# Reading a minibinder interface, mutation by mutation

How do you hold a surface that is both oily and charged? The site on this target, the [ribosomal protein bS18]-alanine N-acetyltransferase of Acetobacter, mixes aromatic side chains with serines, glutamates and arginines. Covering the nonpolar groups is favorable, but any polar group buried along the way needs a partner to replace the water it loses.

Target sequence: MSASQDITEAGPEFCEVYAAIHAESFEGSERWSASAFRSFLEMPRTLSLIASQDNEPTGFILARLAGDEAEILTLAVSRTFRRRGVAMALLRALRNRLENLNTTQLFLEVSARNEPAKALYLAADFEKIGTRPRYYADGSDADIMIWMT

Starting 74-residue minibinder: MITARELLEQLDAAGAEQMREIVERFLDFIKDDTSEEAEYAKERVIRHQFEPGMRHFLRKFIRAYLLQLIEEER

Predicted structure:
């Protein structure tokens, strides 16, 4: 059952919140620091949305805009709020914002070994269009997935 | 001199083992740019270039910066 989420744009002041949520899902070379998040949140052409329920952060999505394309840089949902539709709500909110910006393509890279994330993106109507071999530090390939308007 | 587009192509073709070399090429590419944006980018990359857990971040950050430069050239 999807829970109601309050989804808003987030600035660099959320870097510590982002790092805390991210650390619940990512390890080692995949985990980003608060400093890393601040770096992206301060860049131009970066769009980030944070989801909240009862004033508690539940997840976030971070994207980069380039011309008529956008790339999801990372997406994370707090462990307490998983399996409640938060990730899908964030994806839908991002796409709505991108349509208003005349973005025609949204792509991402995901480890070929990350089956839960791949299933989410397939359910969100992304499709696989390619692979980058040995892309990640653990030797895994990246699947390239795209959503087109 | 290598262009932003050529460096982006090298970055996108690089596996994890080539990332140290890509970071070095990026720092060389940007070394003489004194703009506020370039100085910020240099500082971020230099800060994280030897942290093992930041390799994925550096790939995404450098890619975002190069894409920004390519877009501004249009």
């Amino acid at each position: 059952m999807s829970a109601s989420q309050d989804i808003t744009e987030a600035g660099p002041e959320f870097c510590e919140v982002y790092a805390a949520i991210h650390a619940e899902s990512f390890e080692g070379s995949e985990r980003w620091s608060a400093s890393a998040f601040r770096s992206f949140l301060e860049m131009p052409r970066t769009l980030s949305l944070i989801a909240s329920q009862d004033n508690e952060p539940t997840g976030f999505i971070l994207a980069r805009l380039a011309g008529d394309e956008a790339e999801i840089l990372t997406l994370a949902v707090s462990r307490t709020f998983r399996r409640r539709g938060v990730a899908m709500a964030l994806l839908r909110a991002l796409r709505n914002r991108l349509e208003n910006l005349n973005t025609t393509q949204l792509f991402l890279e995901v480890s070929a070994r990350n089956e839960p994330a791949k299933a989410l993106y397939l359910a969100a109507d992304f499709e696989k269009i390619g692979t980058r071999p040995r892309y990640y530090a653990d030797g895994s390939d990246a699947d390239i997935m795209i959503w087109m308007t | 001199m290598i262009t932003a587009r050529e460096l982006l192509e090298q970055l996108d073709a690089a596996g994890a083992e080539q990332m140290r070399e890509i970071v070095e090429r990026f720092l060389d590419f940007i070394k003489d740019d004194t703009s506020e944006e370039a100085e910020y980018a240099k500082e971020r990359v230099i800060r994280h270039q030897f942290e093992p857990g930041m390799r994925h971040f550096l790939r995404k950050f450098i890619r975002a910066y190069l894409l920004q430069l390519i877009e501004e050239e249009r």

Every structure and binding effect described here is computed, not measured. Each variant is compared with the best design so far, called the parent sequence. Mutations are always in the binder.

## 1. R59A

Binder Arg59, on helix 4, lies against target Tyr135. Would swapping the parent sequence for the R59A variant improve predicted binding?

Result: No, it is a lateral change, and the parent stays. Alanine only grazes Tyr135, and binder Met54 and His56 lose contacts too. The long arginine side chain appears dispensable.

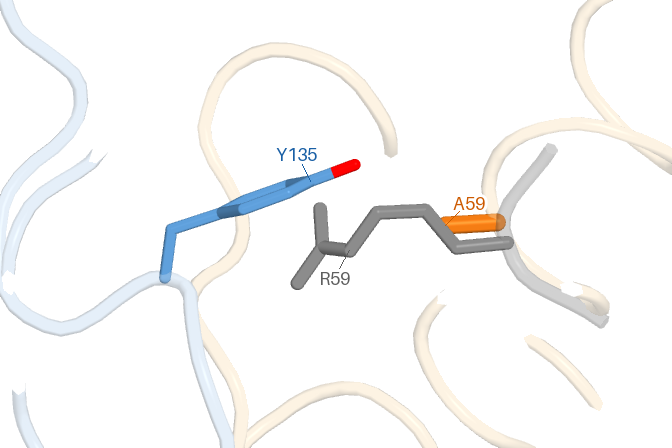
R59A beside target Tyr135, with the old side chain gray, the new one orange and target residues blue. Dashes in these pictures mark polar contacts in a single prediction; the description keeps to bonds found in a majority of the models.

## 2. L67E

Binder Leu67, farther along helix 4, rests on target Ala66. Does L67E help or harm predicted binding?

Result: Neither, really, so leucine stays. Glutamate forms a salt bridge with target Arg64, while binder Arg63 leaves target Phe107. The new ion pair may only repay the lost packing and the cost of shedding water.

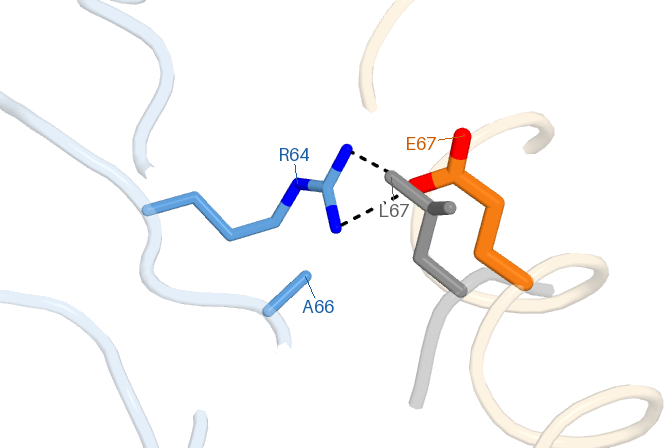
L67E with target Arg64 and Ala66.

## 3. F57I+F61N

On helix 4, binder Phe57 covers target Trp32, Ala36, Ser39 and Phe40, while binder Phe61 covers target Ser39, Phe40 and Met43. Does F57I+F61N compromise predicted binding?

Result: Yes, it is compromised. The variant cannot be placed reliably on the target. Removing both rings probably strips the cover from a nonpolar patch, though neither mutation can be blamed alone.

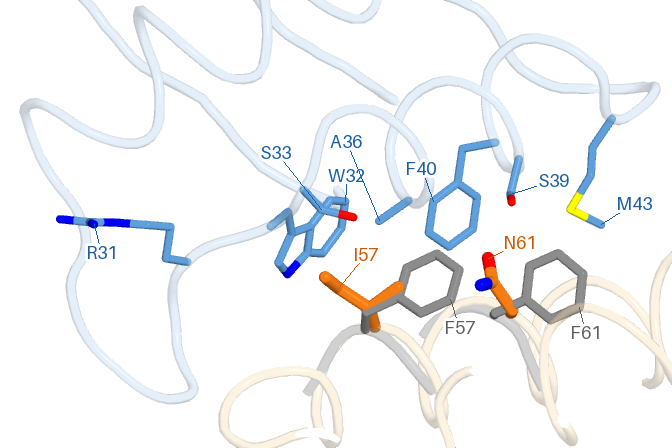
F57I+F61N laid onto the parent's pose, near target Trp32, Ala36, Ser39, Phe40 and Met43.

## 4. A14S

Binder Ala14 sits in a loop, just brushing target Tyr135. How is predicted binding affected by A14S?

Result: It isn't, really, and the parent stays. Serine is equally peripheral. Binder Ala16 gains a backbone hydrogen bond with target Tyr135, to no evident benefit.

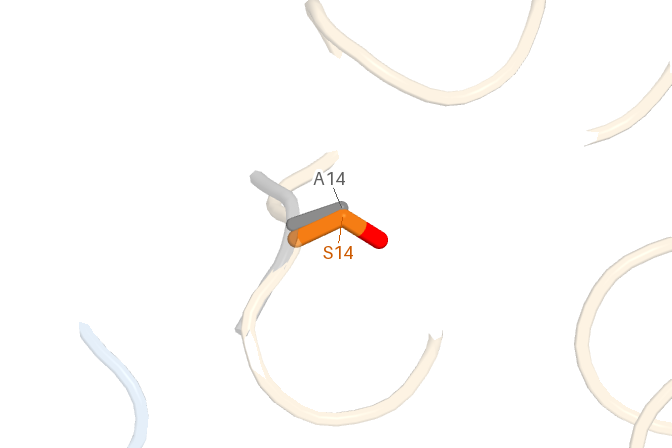
A14S, with no target residue close enough to be drawn.

## 5. R44D+F61Q

Binder Arg44, on helix 3, hydrogen-bonds to target Ser35 and Ser39, and binder Phe61 lies on the patch around target Phe40. Is the binder with R44D+F61Q predicted to be weaker or stronger?

Result: Weaker, with no dependable pose. Shortening the arginine and reversing its charge could matter, as could replacing a ring with an amide. This variant cannot separate the two.

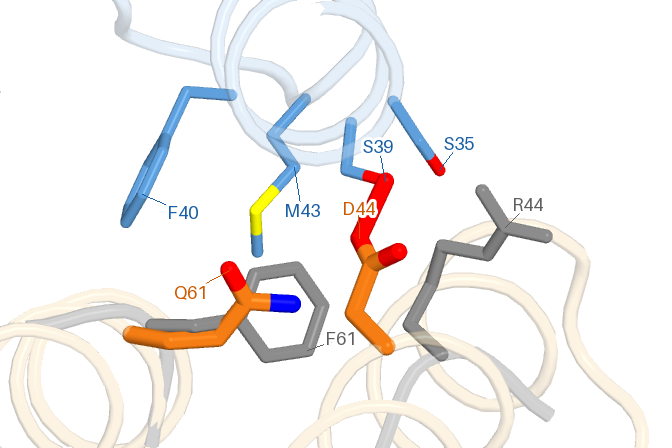
R44D+F61Q with target Ser35, Ser39, Phe40 and Met43.

## 6. V23I+M54Q

Binder Val23, on helix 2, has no lasting contact with the target. Binder Met54, in the loop before helix 4, touches target Ala36. Does V23I+M54Q cost anything in predicted binding?

Result: No, it gains, and the variant becomes the parent sequence. Gln54 hydrogen-bonds to the backbone of target Arg31 and Ser33, while Ile23 stays off the interface. An amide suits exposed backbone and is the likelier contributor, but an effect of isoleucine within the binder cannot be excluded.

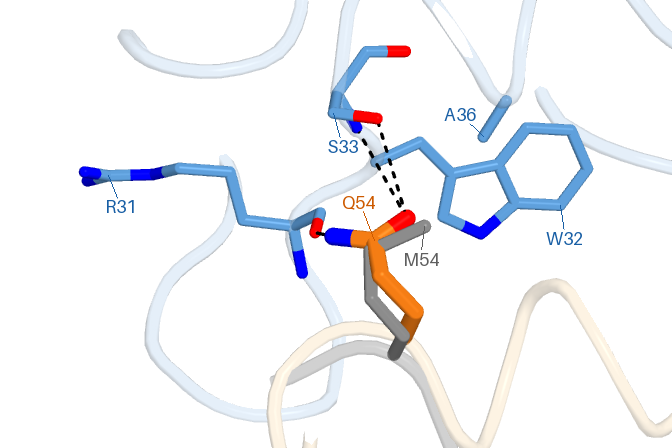
M54Q with target Arg31, Trp32, Ser33 and Ala36.

## 7. F61M

Binder Phe61 still packs against target Ser39, Phe40 and Met43. Would trading the parent sequence for the F61M variant improve predicted binding?

Result: No, it is a setback. Methionine makes only glancing contact with those residues. Being nonpolar seems insufficient here, perhaps because a flexible chain cannot fill the space as a flat ring does.

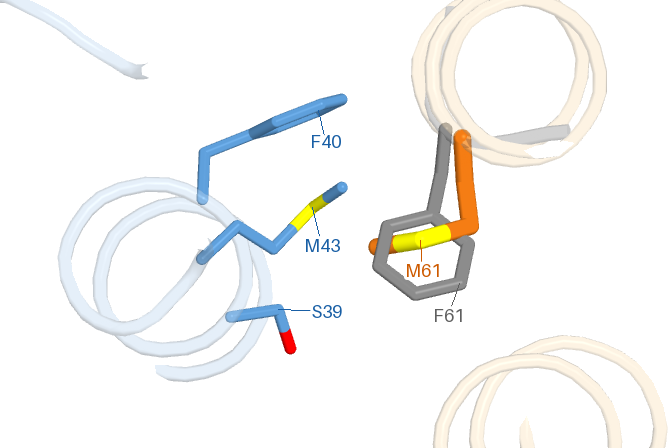
F61M with target Ser39, Phe40 and Met43.

## 8. F61Q

The same binder ring, Phe61, lies over target Phe40 and Met43. Does F61Q on its own help or harm predicted binding?

Result: It harms it greatly. Glutamine hydrogen-bonds to target Ser39 but gives up the packing, and binder Arg44 and Gln54 each lose a hydrogen bond. A polar contact seems a poor exchange for nonpolar cover, which could also account for variant 5.

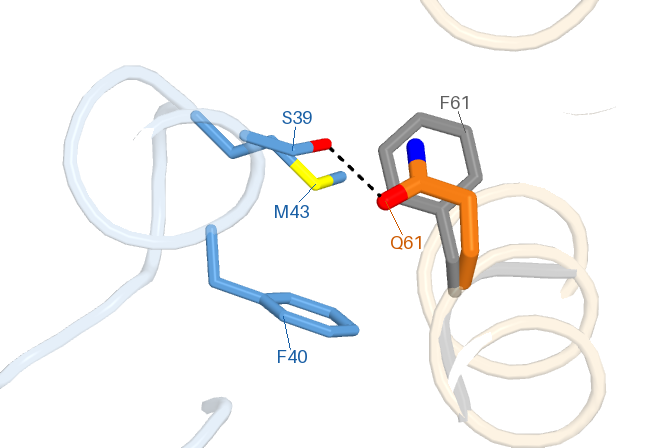
F61Q with target Ser39, Phe40 and Met43.

## 9. R44D+R47Y

On helix 3, binder Arg44 hydrogen-bonds to target Ser35, including its backbone, and to Ser39. Binder Arg47 only skims target Ser35. Is predicted binding compromised by R44D+R47Y?

Result: Yes, it suffers. Asp44 bonds only to target Ser39, Tyr47 remains marginal, and binder Tyr40 loses its hydrogen bond to target Glu42. Aspartate may be too short to span both serines, though the tyrosine could share the blame.

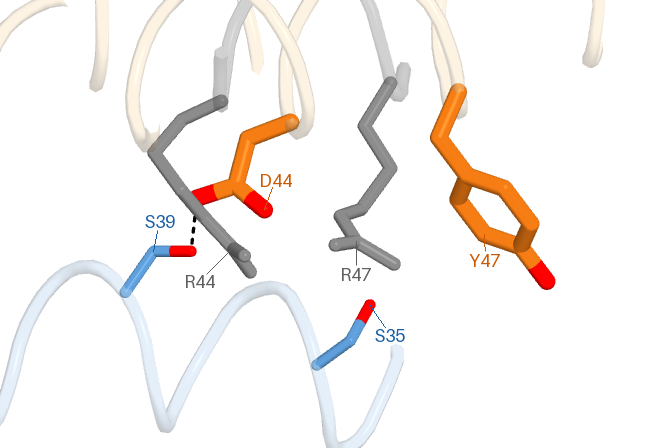
R44D+R47Y with target Ser35 and Ser39.

## 10. F57V+E71Q

Binder Phe57 spans target Trp32, Ala36, Ser39 and Phe40. The binder's Glu71, late in helix 4, pairs with target Arg45 and hydrogen-bonds to the backbone of target Gly67. What does F57V+E71Q do to predicted binding?

Result: It lowers it. Valine reaches only target Trp32 and Phe40, and Gln71 rests on target Ala66 and Gly67 without the salt bridge. Either the smaller footprint or the missing charge could be responsible.

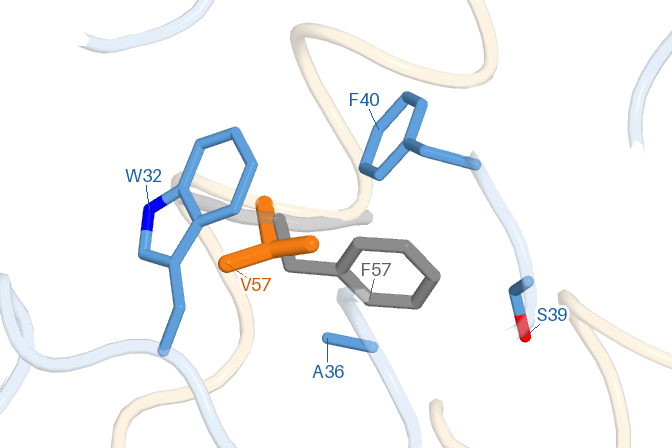
F57V with target Trp32, Ala36, Ser39 and Phe40.

## 11. H56I+K60D

On helix 4, binder His56 packs against and hydrogen-bonds to target Trp32. Binder Lys60 lies along target Trp32, Phe40 and Leu73 and forms salt bridges with the target's Glu71 and Glu109. Does the prediction come out weaker or stronger with H56I+K60D?

Result: Far weaker, and no trustworthy pose emerges. Aspartate would face the glutamates with a like charge, a plausible cause, but isoleucine also removes histidine's hydrogen bond.

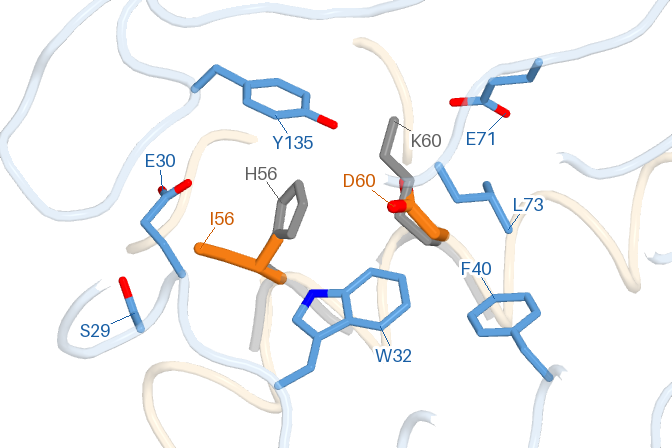
H56I+K60D laid onto the parent's pose, near target Trp32, Phe40, Glu71 and Leu73.

## 12. H56W

Binder His56 offers target Trp32 both a small ring and a hydrogen bond. Does H56W carry a cost in predicted binding?

Result: Yes, some binding is predicted to be lost. Tryptophan touches target Phe26, Glu30, Trp32 and Tyr136, but the hydrogen bond is gone. Wider contact need not mean better fit, and this spot may prefer a compact polar ring.

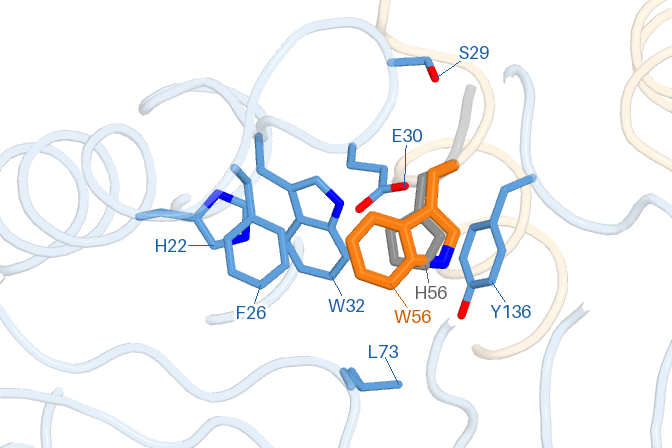
H56W with target Phe26, Glu30, Trp32 and Tyr136.

## 13. F57Y

Binder Phe57 lies on target Trp32, Ala36 and Phe40, with target Ser39 alongside. Would adopting the F57Y variant improve predicted binding?

Result: Yes, it is an improvement and becomes the parent sequence. Tyrosine keeps the nonpolar packing and hydrogen-bonds to target Ser39, which binder Arg44 releases. Binder Gln54 also reaches the backbone of target Ser29. The hydroxyl probably helps because it finds a partner without sacrificing the ring.

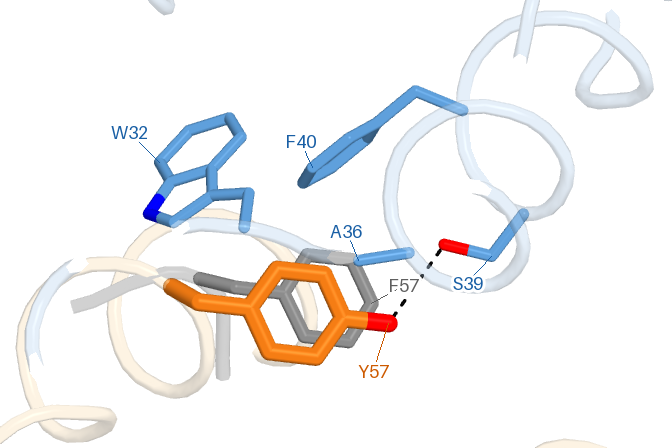
F57Y with target Trp32, Ala36, Ser39 and Phe40.

## 14. T34G+Y57F

Binder Thr34 sits in a loop with no regular target contact. Binder Tyr57 packs around target Trp32 and bonds to target Ser39. Is T34G+Y57F predicted to help or harm binding?

Result: It harms it, so Tyr57 stays. Phenylalanine restores the earlier contacts, and Gly34 stays clear of the target. Undoing the previous gain may be explanation enough, although glycine could also loosen the loop.

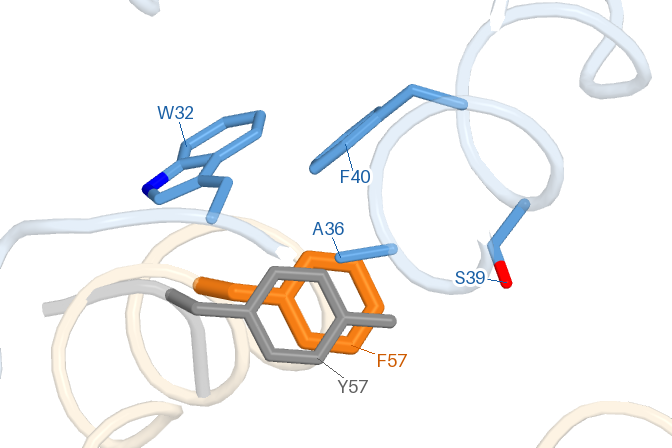
Y57F with target Trp32, Ala36, Ser39 and Phe40.

## 15. H56D

In this parent, binder His56 only lightly touches target Trp32, Leu73, Tyr135 and Tyr136. Does H56D compromise predicted binding?

Result: Yes, it does. Asp56 hydrogen-bonds to target Trp32 and, backbone to backbone, to target Ser29, while neighboring contacts rearrange. The new bonds do not explain the decline. Perhaps a negative charge is costly in these partly aromatic surroundings.

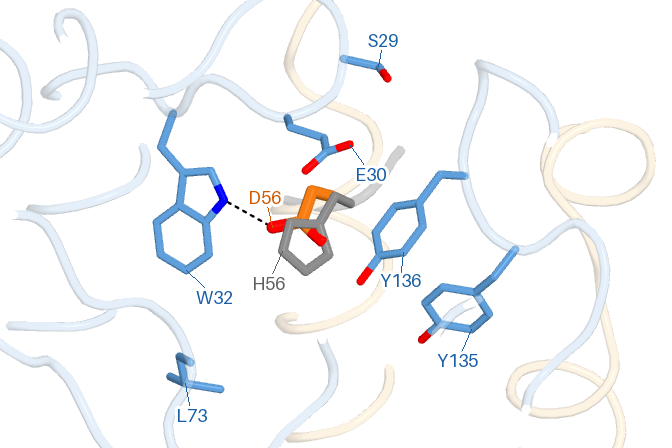
H56D with target Ser29, Trp32, Leu73, Tyr135 and Tyr136.

## 16. R44K+F61W

Binder Arg44 now touches and hydrogen-bonds to target Ser35, while binder Phe61 covers target Ser39, Phe40 and Met43. How does predicted binding respond to R44K+F61W?

Result: Very negatively. Lysine loses the hydrogen bond and hardly meets the target. Tryptophan packs against target Phe40 and Met43 and bonds to Ser39. Lysine may lack arginine's bonding geometry, or the larger ring may fit poorly. Keeping charge and aromatic character does not suffice for this pair.

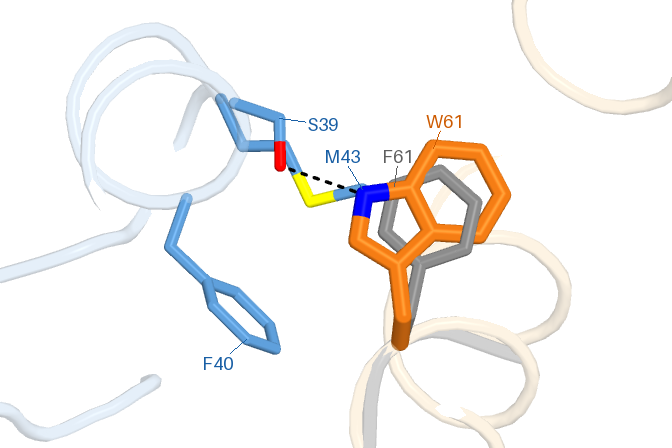
F61W with target Ser39, Phe40 and Met43.

## 17. K60P+Q68L

Binder Lys60 lies against target Phe40 and Leu73 and pairs with the target's Glu71 and Glu109. Binder Gln68, also on helix 4, touches target Pro44. Weaker or stronger: what is predicted for K60P+Q68L?

Result: Much weaker, with no credible placement on the target. Proline removes the positive charge and tends to disrupt helices, making it the likelier culprit, though Q68L is not tested separately.

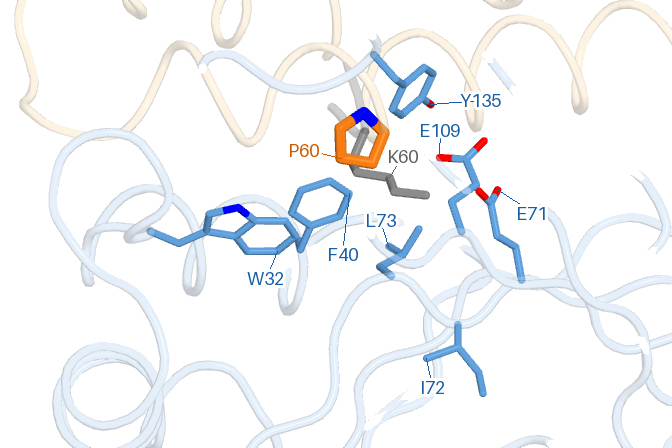
K60P with target Trp32, Phe40, Glu71, Leu73 and Glu109.

## 18. Y57E

Binder Tyr57 covers target Trp32, Ala36 and Phe40 and bonds to target Ser39. Does Y57E cost anything in predicted binding?

Result: Yes, a great deal. Glutamate still touches target Trp32 and Ala36 but loses Phe40 and Ser39, and binder Arg44 lets go of target Ser35. A carboxylate probably pays heavily for sitting on a surface that suits a ring.

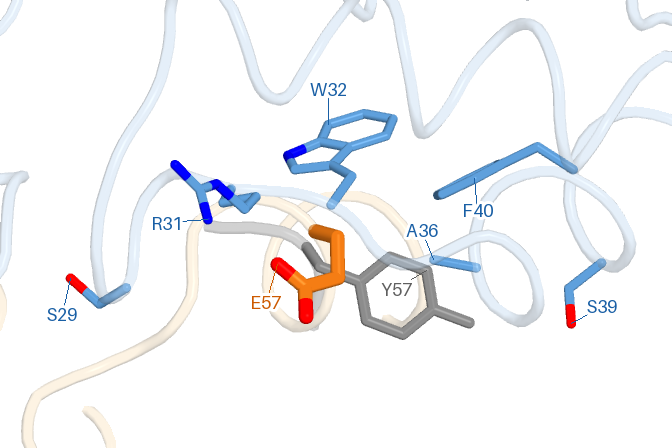
Y57E with target Trp32, Ala36, Ser39 and Phe40.

## 19. Y57F+L67V

Binder Tyr57 sits on the nonpolar patch with its hydrogen bond to target Ser39, and binder Leu67 rests on target Ala66. Would replacing the parent sequence with the Y57F+L67V variant improve predicted binding?

Result: Yes, it is an improvement and is carried forward. Phe57 resumes its earlier packing, binder Tyr40 regains target Glu42, and Val67 scarcely reaches target Ala66. This sequence differs from variant 6 only by L67V, yet it beats the design that displaced variant 6. That points to valine as the source of the gain, though its slight contact does not explain why.

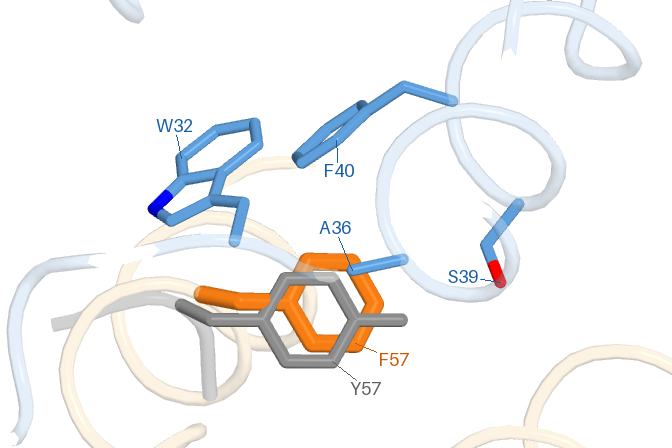
Y57F with target Trp32, Ala36, Ser39 and Phe40.

## What this target wants

The best design overall is variant 19, which carries V23I+M54Q+L67V. It has a confidently modelled interface and is predicted to bind far better than the starting design.

Final sequence: MITARELLEQLDAAGAEQMREIIERFLDFIKDDTSEEAEYAKERVIRHQFEPGQRHFLRKFIRAYLVQLIEEER

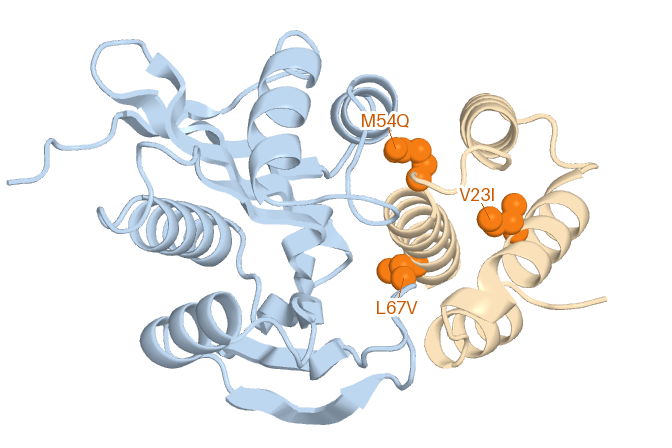
The whole final complex, with the target pale blue, the binder pale orange and side chains that differ from the start as orange spheres.

The predictions favor aromatic rings on helix 4 over target Trp32, Ala36, Phe40 and Met43. Binder position 57 takes phenylalanine or tyrosine, and position 61 fares best with phenylalanine. Beside them, they favor keeping Lys60, whose chain crosses nonpolar residues and whose charge meets the target's Glu71 and Glu109, although it is only ever mutated in pairs.

Around that core, the favored binder residues are histidine at 56 beside target Trp32, glutamine at 54 against exposed loop backbone, and arginine at 44 reaching target Ser35 and Ser39. The last two also rest on paired mutations. Positions 14, 59 and 67 look more forgiving, with valine favored at 67 alongside Phe57.

The predictions argue against glutamate at 57, methionine or glutamine at 61, tryptophan or aspartate at 56, and probably aspartate or proline at 60. They reward an added hydrogen bond most clearly when the nonpolar packing stays in place.